Researcher: The target is the HTH cro/C1-type domain-containing protein, with this sequence: MAIRISLDEVMERSGVSVSGLAERIGITAANLSILKNNRARAVRFSTLSAICRELGCQPGDLLRFVPDAEGPQVGGAEDGD
The starting binder, a minibinder of 64 residues, is: QEEEAEAETAAARAENMAVFERMMEDPRDRRAVFENFRQAVEQGDPELVAEFLSLEEEYRRRNS

In silico complex, binder last:
């Protein structure tokens, strides 16, 4: 896993709900939940900037590069690929 | 109606660009930006790819 979207940590820190944040930034709660649960492999900058604006966080708090040392070696059995 | 849509689009673009610039100036954030783009390419997400290319092109223009 080369990238992580750490929205769950930021939302917990800010005390906001998925539905509340999704409404404020203009995306569906389902879409935001995908980001929050690290199921999105990438994120639009429009979404990233809206979250930063609403939560008062830094973009680097949300979009993080995860070094390969943690990623590909661990997940082989779980994803089967 | 069109004026409102154009103003909102311009403001959104400016905000996106400011975030992009901020991230490109920090080496760790810049790595995340390029990895986000790499993932968009791998997934075949043409809208996300187009968004990144537009931001990167503007960033390069401003900083060349």
């Amino acid at each position: 896993m080369a990238i992580r979207i750490s929205l769950d940590e930021v939302m917990e820190r800010s005390g906001v709900s998925v539905s509340g944040l999704a409404e404020r930034i203009g995306i569906t709660a389902a879409n935001l939940s995908i980001l929050k649960n690290n199921r999105a492999r990438a994120v639009r900058f429009s979404t990233l900037s809206a979250i930063c604006r609403e939560l008062g966080c830094q973009p680097g708090d949300l979009l993080r590069f995860v070094p390969d040392a943690e990623g590909p070696q661990v997940g082989g059995a779980e994803d089967g690929d | 109606q069109e004026e409102e849509a154009e103003a909102e689009t311009a403001a959104a673009r400016a905000e996106n660009m400011a975030v992009f610039e901020r991230m490109m100036e920090d080496p760790r954030d810049r790595r995340a930006v390029f990895e986000n783009f790499r993932q968009a390419v791998e997934q075949g997400d043409p809208e996300l790819v187009a968004e990144f290319l537009s931001l990167e092109e503007e960033y390069r223009r401003r900083n060349s």
Every structure and outcome discussed here is a computational prediction, with no experimental measurement behind it. The first trial makes three edits to the binder: N16->Y, V33->Y and E35->F. What do they replace?

Modeller: In helix 1, N16 touches the target's S46 and hydrogen-bonds to its S49. In helix 2, V33 lies against the target's F45, and E35 against its A2, I3 and F65. The triple variant is expected to be a much weaker binder, so the start remains the parent. The model finds no dependable placement for it, so there are no new contacts to read. Three bulky aromatic rings may simply be too large for these places, though the trial can't say which does the harm.

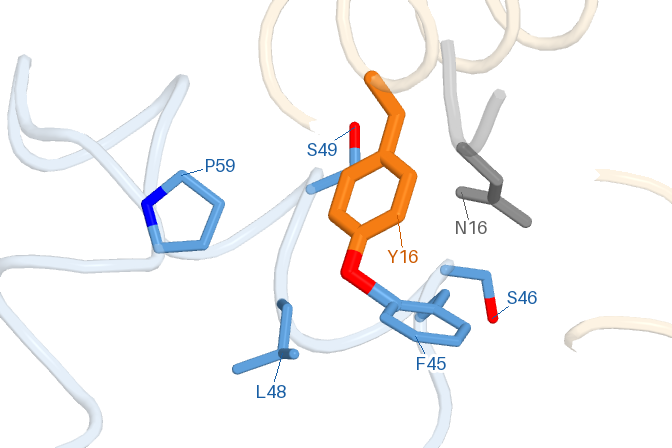
Close-up of N16->Y near the target's F45, S46, L48, S49 and P59, with the old side chain gray, the new one orange and the target's residues blue. Throughout, dashed lines are the polar contacts of just the one model drawn; the description keeps to bonds found in a majority of the models.

Researcher: Next, on the same parent: N36->D and Q39->R in helix 2, with E51->R in helix 3.

Modeller: N36 touches the target's A42 and L63, and its side chain hydrogen-bonds to the backbone of V43. Q39 rests on the target's R41. E51 meets R44 and F45 and hydrogen-bonds to S46 and to the backbone of F45 and S46. Predicted affinity is far lower with the three edits, and again no reliable pose emerges. Two of them put arginine close to the target's own arginines, so charge repulsion is a plausible cause.

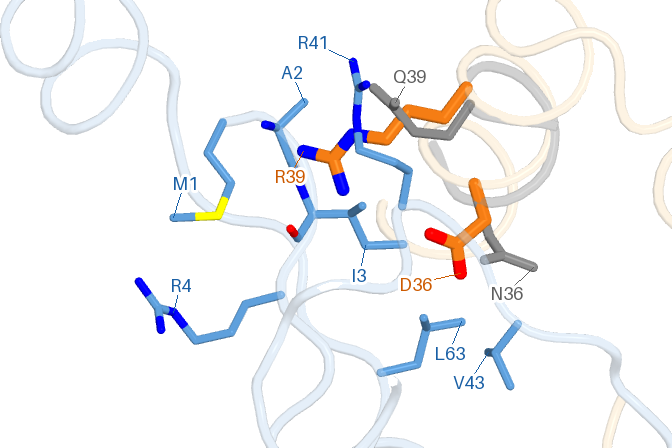
N36->D and Q39->R, laid onto the earlier design's pose, with the target's M1, A2, I3, R4, R41, V43 and L63.

Researcher: What about E35->L, L48->M and L55->P?

Modeller: E35 covers the target's A2, I3 and F65. In helix 3, L48 touches A42, V43 and R44, while L55 reaches F45. Together, the edits are predicted to impair binding severely, and the parent stays. The binding pose is lost. Proline tends to break helices, which makes L55->P a natural suspect, but the edits aren't separated.

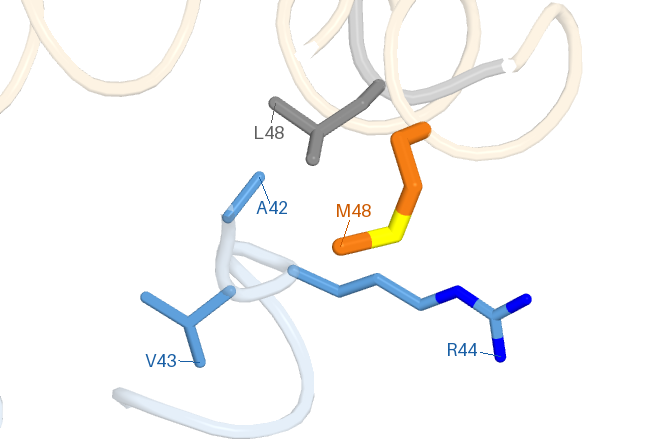
L48->M beside the target's A42, V43 and R44.

Researcher: The next trial pairs N16->Y with F20->Y, both in helix 1.

Modeller: N16 has its contact with the target's S46 and its hydrogen bond to S49; F20 lies against F45. This pair, too, is expected to bind much more weakly than the parent, with no trustworthy pose. F20->Y adds a polar hydroxyl to a ring that sits on another ring, and N16->Y adds bulk. Either could be at fault.

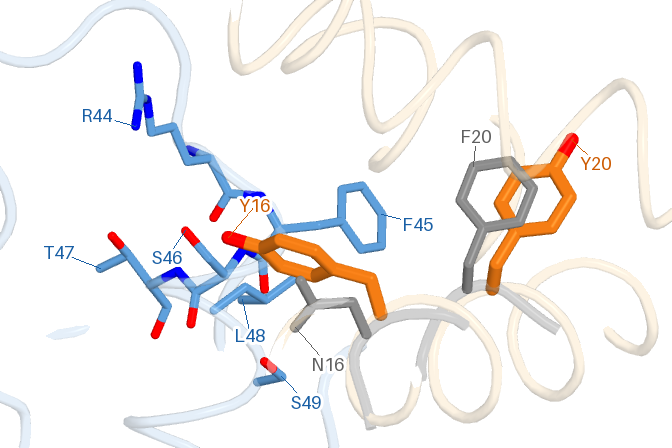
N16->Y and F20->Y, laid onto the earlier design's pose, with the target's R44, F45, S46, T47, L48 and S49.

Researcher: Now E15->I, F20->E and Q43->Y.

Modeller: E15, in helix 1, touches the target's S49 and forms a salt bridge with R53. F20 covers F45. Q43, at the end of helix 2, only grazes R41 and A42. The predicted affinity of this variant is far lower, and its position on the target is unresolved. The likely reason is a double loss: E15->I gives up a charge that pairs with R53, and F20->E sets a charge against an aromatic ring.

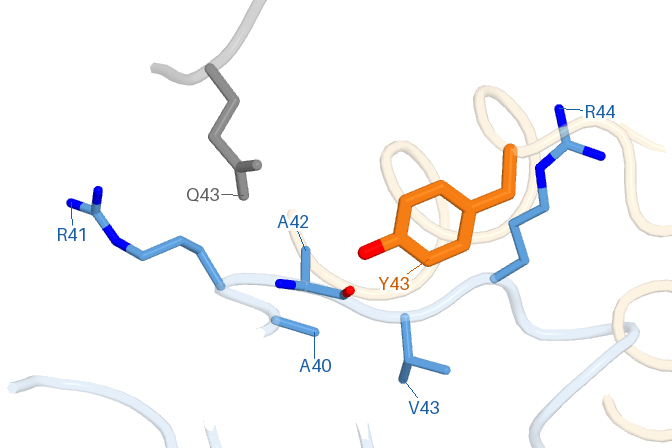
Q43->Y, laid onto the earlier design's pose, with the target's A40, R41, A42, V43 and R44.

Researcher: Does helix 3 accept positive charge, with E51->R and L55->K?

Modeller: E51 holds the target's S46 and the backbone of F45 and S46 by hydrogen bonds, and also touches R44. L55 rests on F45. The double variant is predicted to impair binding badly, so the parent is unchanged. No confident placement is found. Both edits bring positive charge to a side of the target that already carries R44, which probably counts against them.

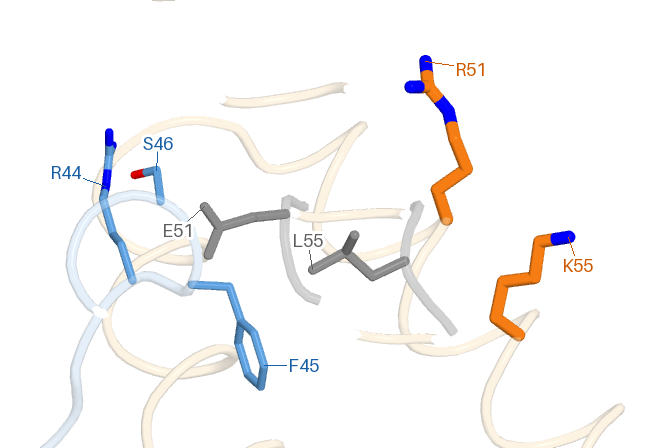
E51->R and L55->K, laid onto the earlier design's pose, with the target's R44, F45 and S46.

Researcher: And A32->D, E35->R and L55->Y?

Modeller: A32, in helix 2, is a small residue set against the target's L63, R64 and F65. E35 touches A2, I3 and F65, and L55 touches F45. With all three changed, the binder is expected to be much weaker, and the model can't settle how it would sit. Placing charged side chains against mostly nonpolar neighbors is a reasonable explanation, though it doesn't cover L55->Y.

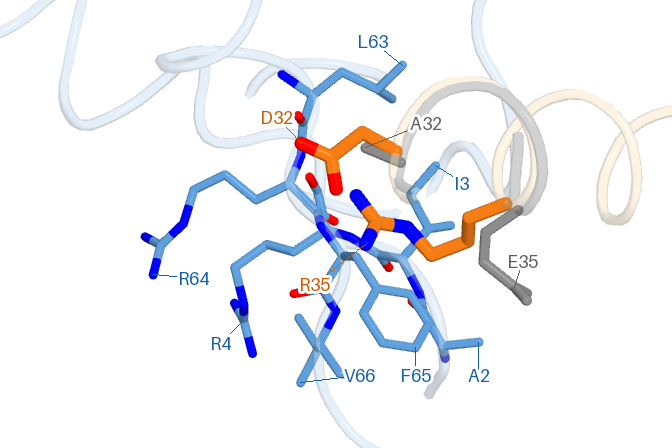
A32->D and E35->R, laid onto the earlier design's pose, with the target's A2, I3, R4, L63, R64, F65 and V66.

Researcher: The next trial has two edits, R22->E and E35->T.

Modeller: R22, in helix 1, hydrogen-bonds to the target's Q58 and touches P59; E35 has its contacts with A2, I3 and F65. Predicted affinity falls steeply, and the parent is kept. With no settled pose, the contacts don't explain the result. R22->E reverses a charge and E35->T shortens a side chain, but neither is tested alone.

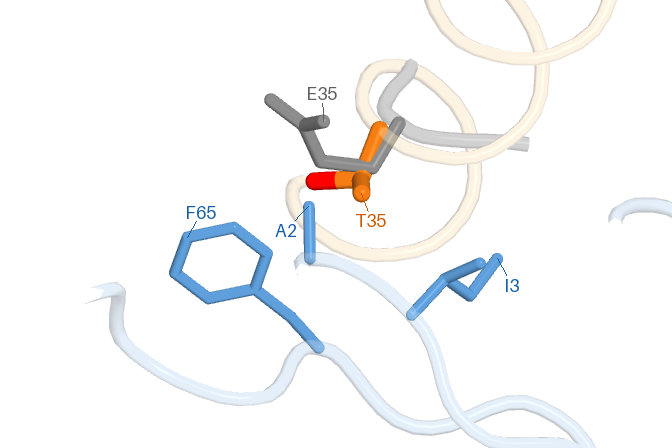
E35->T, laid onto the earlier design's pose, with the target's A2, I3 and F65.

Researcher: Three helix 2 edits follow: D29->N, E35->A and Q39->A.

Modeller: D29 only skims the target's G60. E35 touches A2, I3 and F65, and Q39 touches R41. This variant is expected to bind about as well as the parent, which therefore stays. A35 keeps F65 but gives up A2 and I3, A39 touches A42 in place of R41, and N29 still just skims G60. Elsewhere, the binder's E47 loses its contact with R44. Small alanines seem to be tolerated here, perhaps because they add neither bulk nor charge.

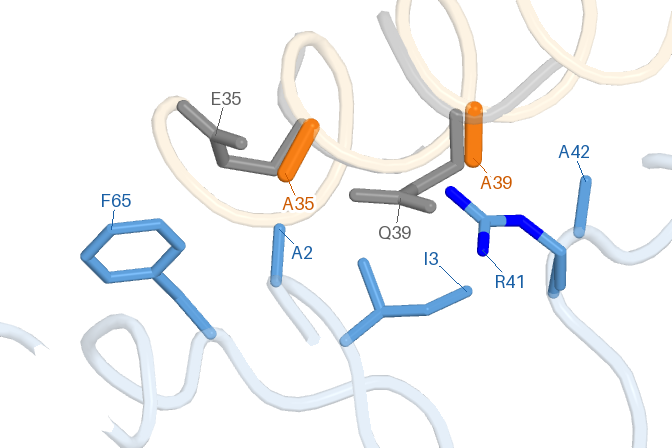
E35->A and Q39->A near the target's A2, I3, R41, A42 and F65.

Researcher: Then A40->S and L48->H.

Modeller: A40, in helix 2, makes slight contact with the target's A42. L48 lies on A42, V43 and R44. The predictions show essentially no change in binding, so the parent stands. H48 keeps all three neighbors and adds a hydrogen bond to the backbone of V43, while S40 behaves as A40 did. A polar side chain evidently can fit at position 48, though the extra bond brings no predicted gain.

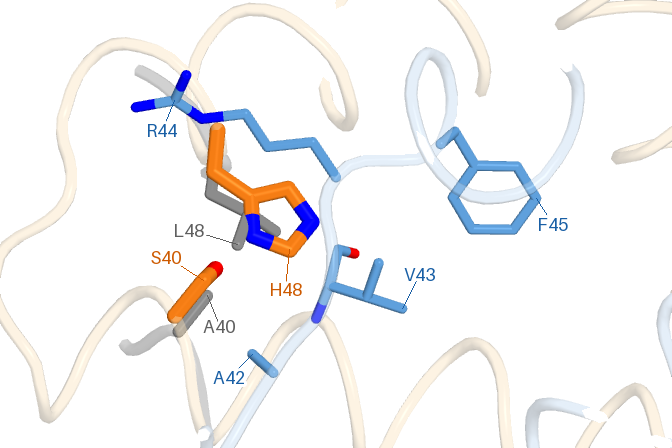
L48->H and A40->S near the target's A42, V43, R44 and F45.

Researcher: Next come D29->N, A32->S and N36->T.

Modeller: D29 barely meets the target's G60, A32 sits against L63, R64 and F65, and N36 touches A42 and L63 and hydrogen-bonds to the backbone of V43. The combination is predicted to impair binding greatly, with no dependable pose. D29->N was harmless in other company, so suspicion falls on the other two. Serine is more polar than alanine, and threonine lacks asparagine's amide.

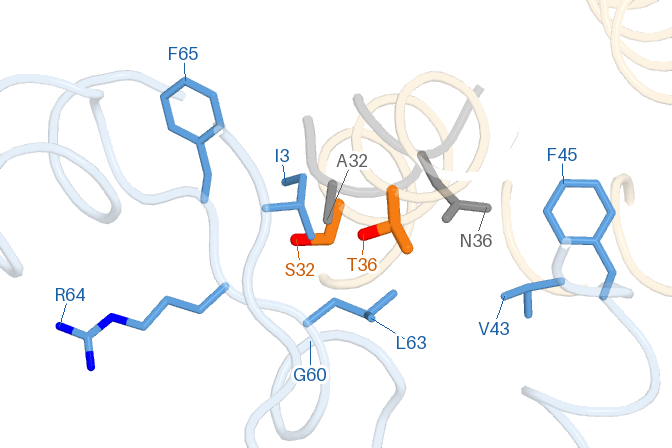
N36->T and A32->S near the target's I3, V43, F45, G60, L63, R64 and F65.

Researcher: Now N16->K, D29->Q and L48->N.

Modeller: N16 touches the target's S46 and hydrogen-bonds to S49, D29 skims G60, and L48 covers A42, V43 and R44. This variant is expected to be a stronger binder, and it becomes the new parent. K16 touches F45 and S46, Q29 now rests properly on G60, and N48 keeps only R44. The binder's R28 gains F65, while E51 loses R44. The longer side chains at 16 and 29 may reach the target better, but the gain belongs to the three edits jointly.

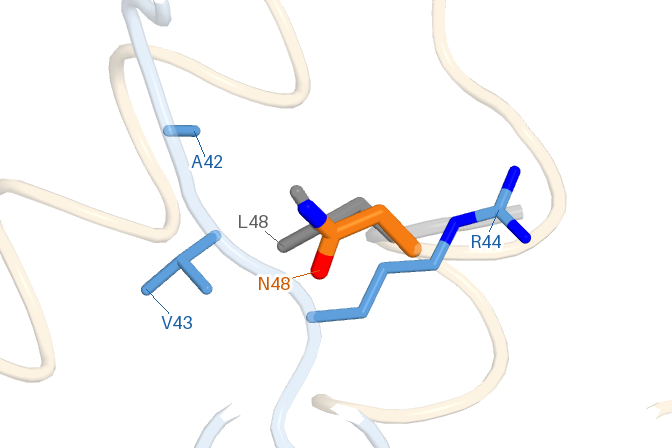
L48->N beside the target's A42, V43 and R44.

Researcher: On that new parent, the trial is E15->Q, Q39->L and N48->L.

Modeller: E15 touches the target's S49 and R53, with a salt bridge to R53. Q39 touches and hydrogen-bonds to R41, and N48 touches R44. Predicted affinity is lower, so the parent is retained. Q15 keeps only S49. L39 spreads over I3, R41 and A42, and L48 regains A42 and V43, yet R28 loses F65. Losing the charge pair with R53 probably costs more than the added nonpolar contact returns.

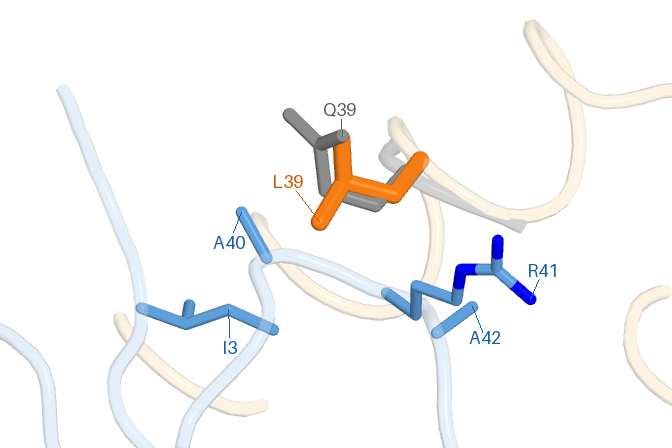
Q39->L near the target's I3, A40, R41 and A42.

Researcher: What do E2->D, F20->M and E51->N do?

Modeller: E2, in helix 1, has no steady contact with the target. F20 lies on F45, and E51 touches F45 and S46 and hydrogen-bonds to the backbone of both. The variant is expected to be a far weaker binder, and its pose is not resolved. F20->M removes an aromatic ring, and E51->N leaves a shorter, uncharged side chain; one or both may matter.

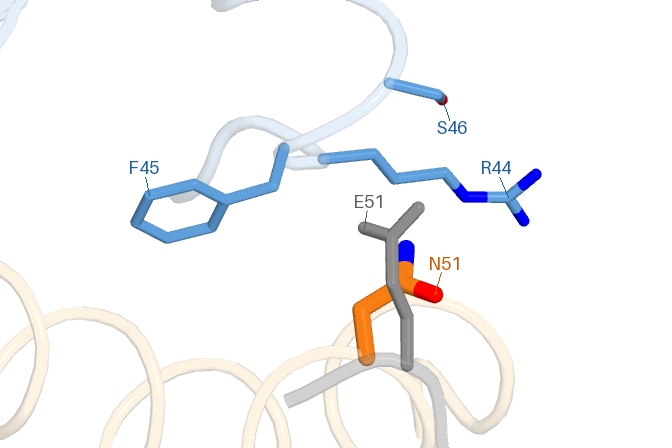
E51->N, laid onto the earlier design's pose, with the target's R44, F45 and S46.

Researcher: Next: Q1->E, N36->Q and N48->L.

Modeller: Q1, in the leading loop, has no steady contact. N36 touches the target's I3, A42 and L63 and hydrogen-bonds to the backbone of V43; N48 touches R44. Binding is predicted to be much weaker, and the parent holds. Q36 keeps the V43 bond but loses I3, and L48 touches only R44. Farther off, M23 loses F45, R28 loses F65, and E51 loses its bond to the backbone of S46. Glutamine's extra length may disturb the fit, though that is uncertain.

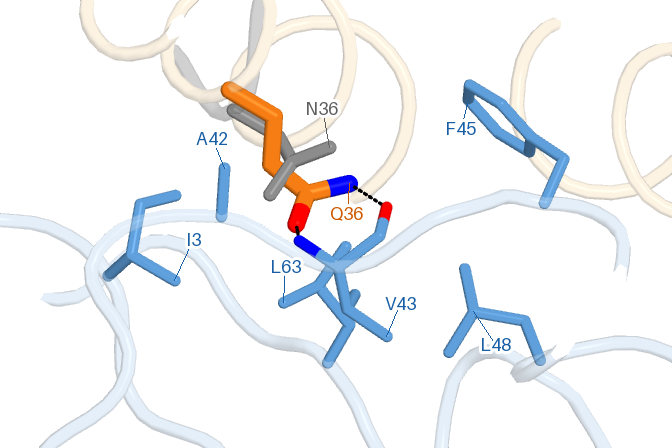
N36->Q near the target's I3, A42, V43, F45, L48 and L63.

Researcher: Then Q1->S with R22->Q.

Modeller: Q1 is free of the target, and R22 in this parent barely meets Q58 and P59. The pair is predicted to improve binding and becomes the new parent. Q22 hydrogen-bonds to Q58 and rests on P59, and R28 gains a hydrogen bond to the backbone of F65. S1 still touches nothing, so R22->Q is the likelier source: a neutral polar side chain suits a neutral polar partner.

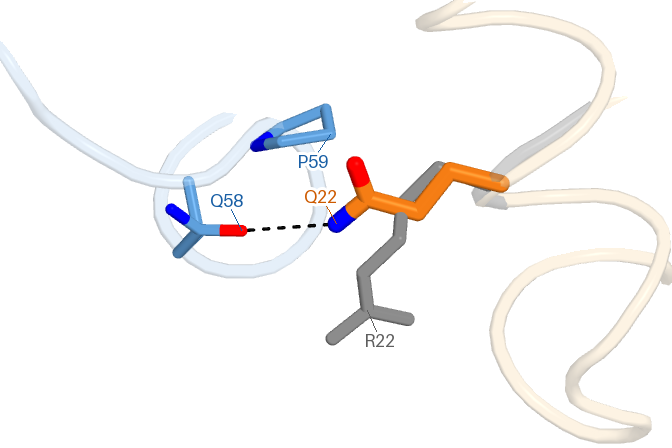
R22->Q beside the target's Q58 and P59.

Researcher: On this parent, consider A12->E, E47->R and E56->M.

Modeller: A12 in helix 1 and E56 in helix 3 have no steady contact. E47, in helix 3, forms a salt bridge with the target's R44. Predicted affinity drops sharply, and the pose is lost. E47->R would replace an attraction with a repulsion between two arginines, which is the plainest explanation.

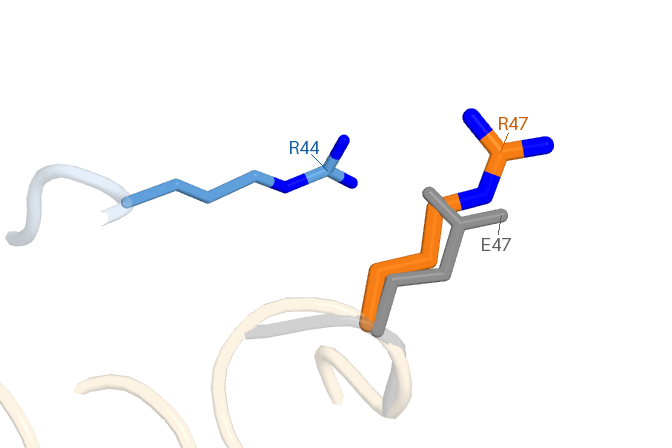
E47->R, laid onto the earlier design's pose, with the target's R44.

Researcher: And K16->T, R28->L and E51->N?

Modeller: K16 touches the target's F45 and S46. R28, in helix 2, touches F65 and hydrogen-bonds to its backbone. E51 hydrogen-bonds to S46 and to the backbone of F45 and S46. The triple edit is expected to weaken binding greatly, with no reliable placement, so the parent survives. All three new side chains are shorter and uncharged, which probably sacrifices reach and polar contacts.

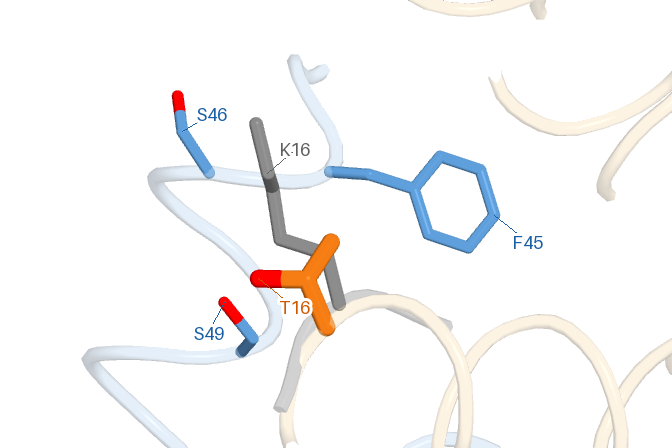
K16->T, laid onto the earlier design's pose, with the target's F45, S46 and S49.

Researcher: Which design ends up best?

Modeller: The one from the trial of Q1->S and R22->Q, which also carries N16->K, D29->Q and L48->N. It is expected to be a far stronger binder than the start. Its sequence is: SEEEAEAETAAARAEKMAVFEQMMEDPRQRRAVFENFRQAVEQGDPENVAEFLSLEEEYRRRNS

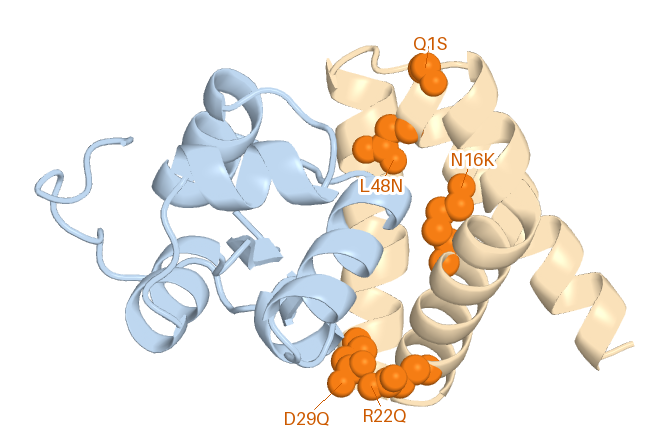
The whole final complex, with the target pale blue, the binder pale orange and the side chains that differ from the start as orange spheres.

Researcher: So what does this target want from a binder?

Modeller: The predictions favor a nonpolar center ringed by well-placed charge. The target's F45 is the hub, touched by the binder's V19, F20, M23, V33 and L55. Keep phenylalanine at 20, since tyrosine, glutamate and methionine all appear in failed combinations, and leucine at 55, where proline, lysine and tyrosine do too. V19 and M23 are never varied. Position 32 favors small, nonpolar alanine beside L63 and F65.

Around that center, acids at 15, 47 and 51 suit the target's R53, R44 and S46 respectively. Avoid arginine at 47 and 51. Asparagine at 36 is favored for its bond to the backbone of V43; aspartate, threonine and glutamine all accompany large losses. Lysine at 16, glutamine at 22 and 29, and arginine at 28 belong to the best design.

Researcher: Where is there freedom, or doubt?

Modeller: Alanine seems acceptable at 35 and 39, but larger or charged replacements at 35 fall in failed groups. Position 48 tolerates leucine or histidine in the starting design, while asparagine comes with the first gain. Most edits are tested in company, so these are leanings rather than rules for single residues.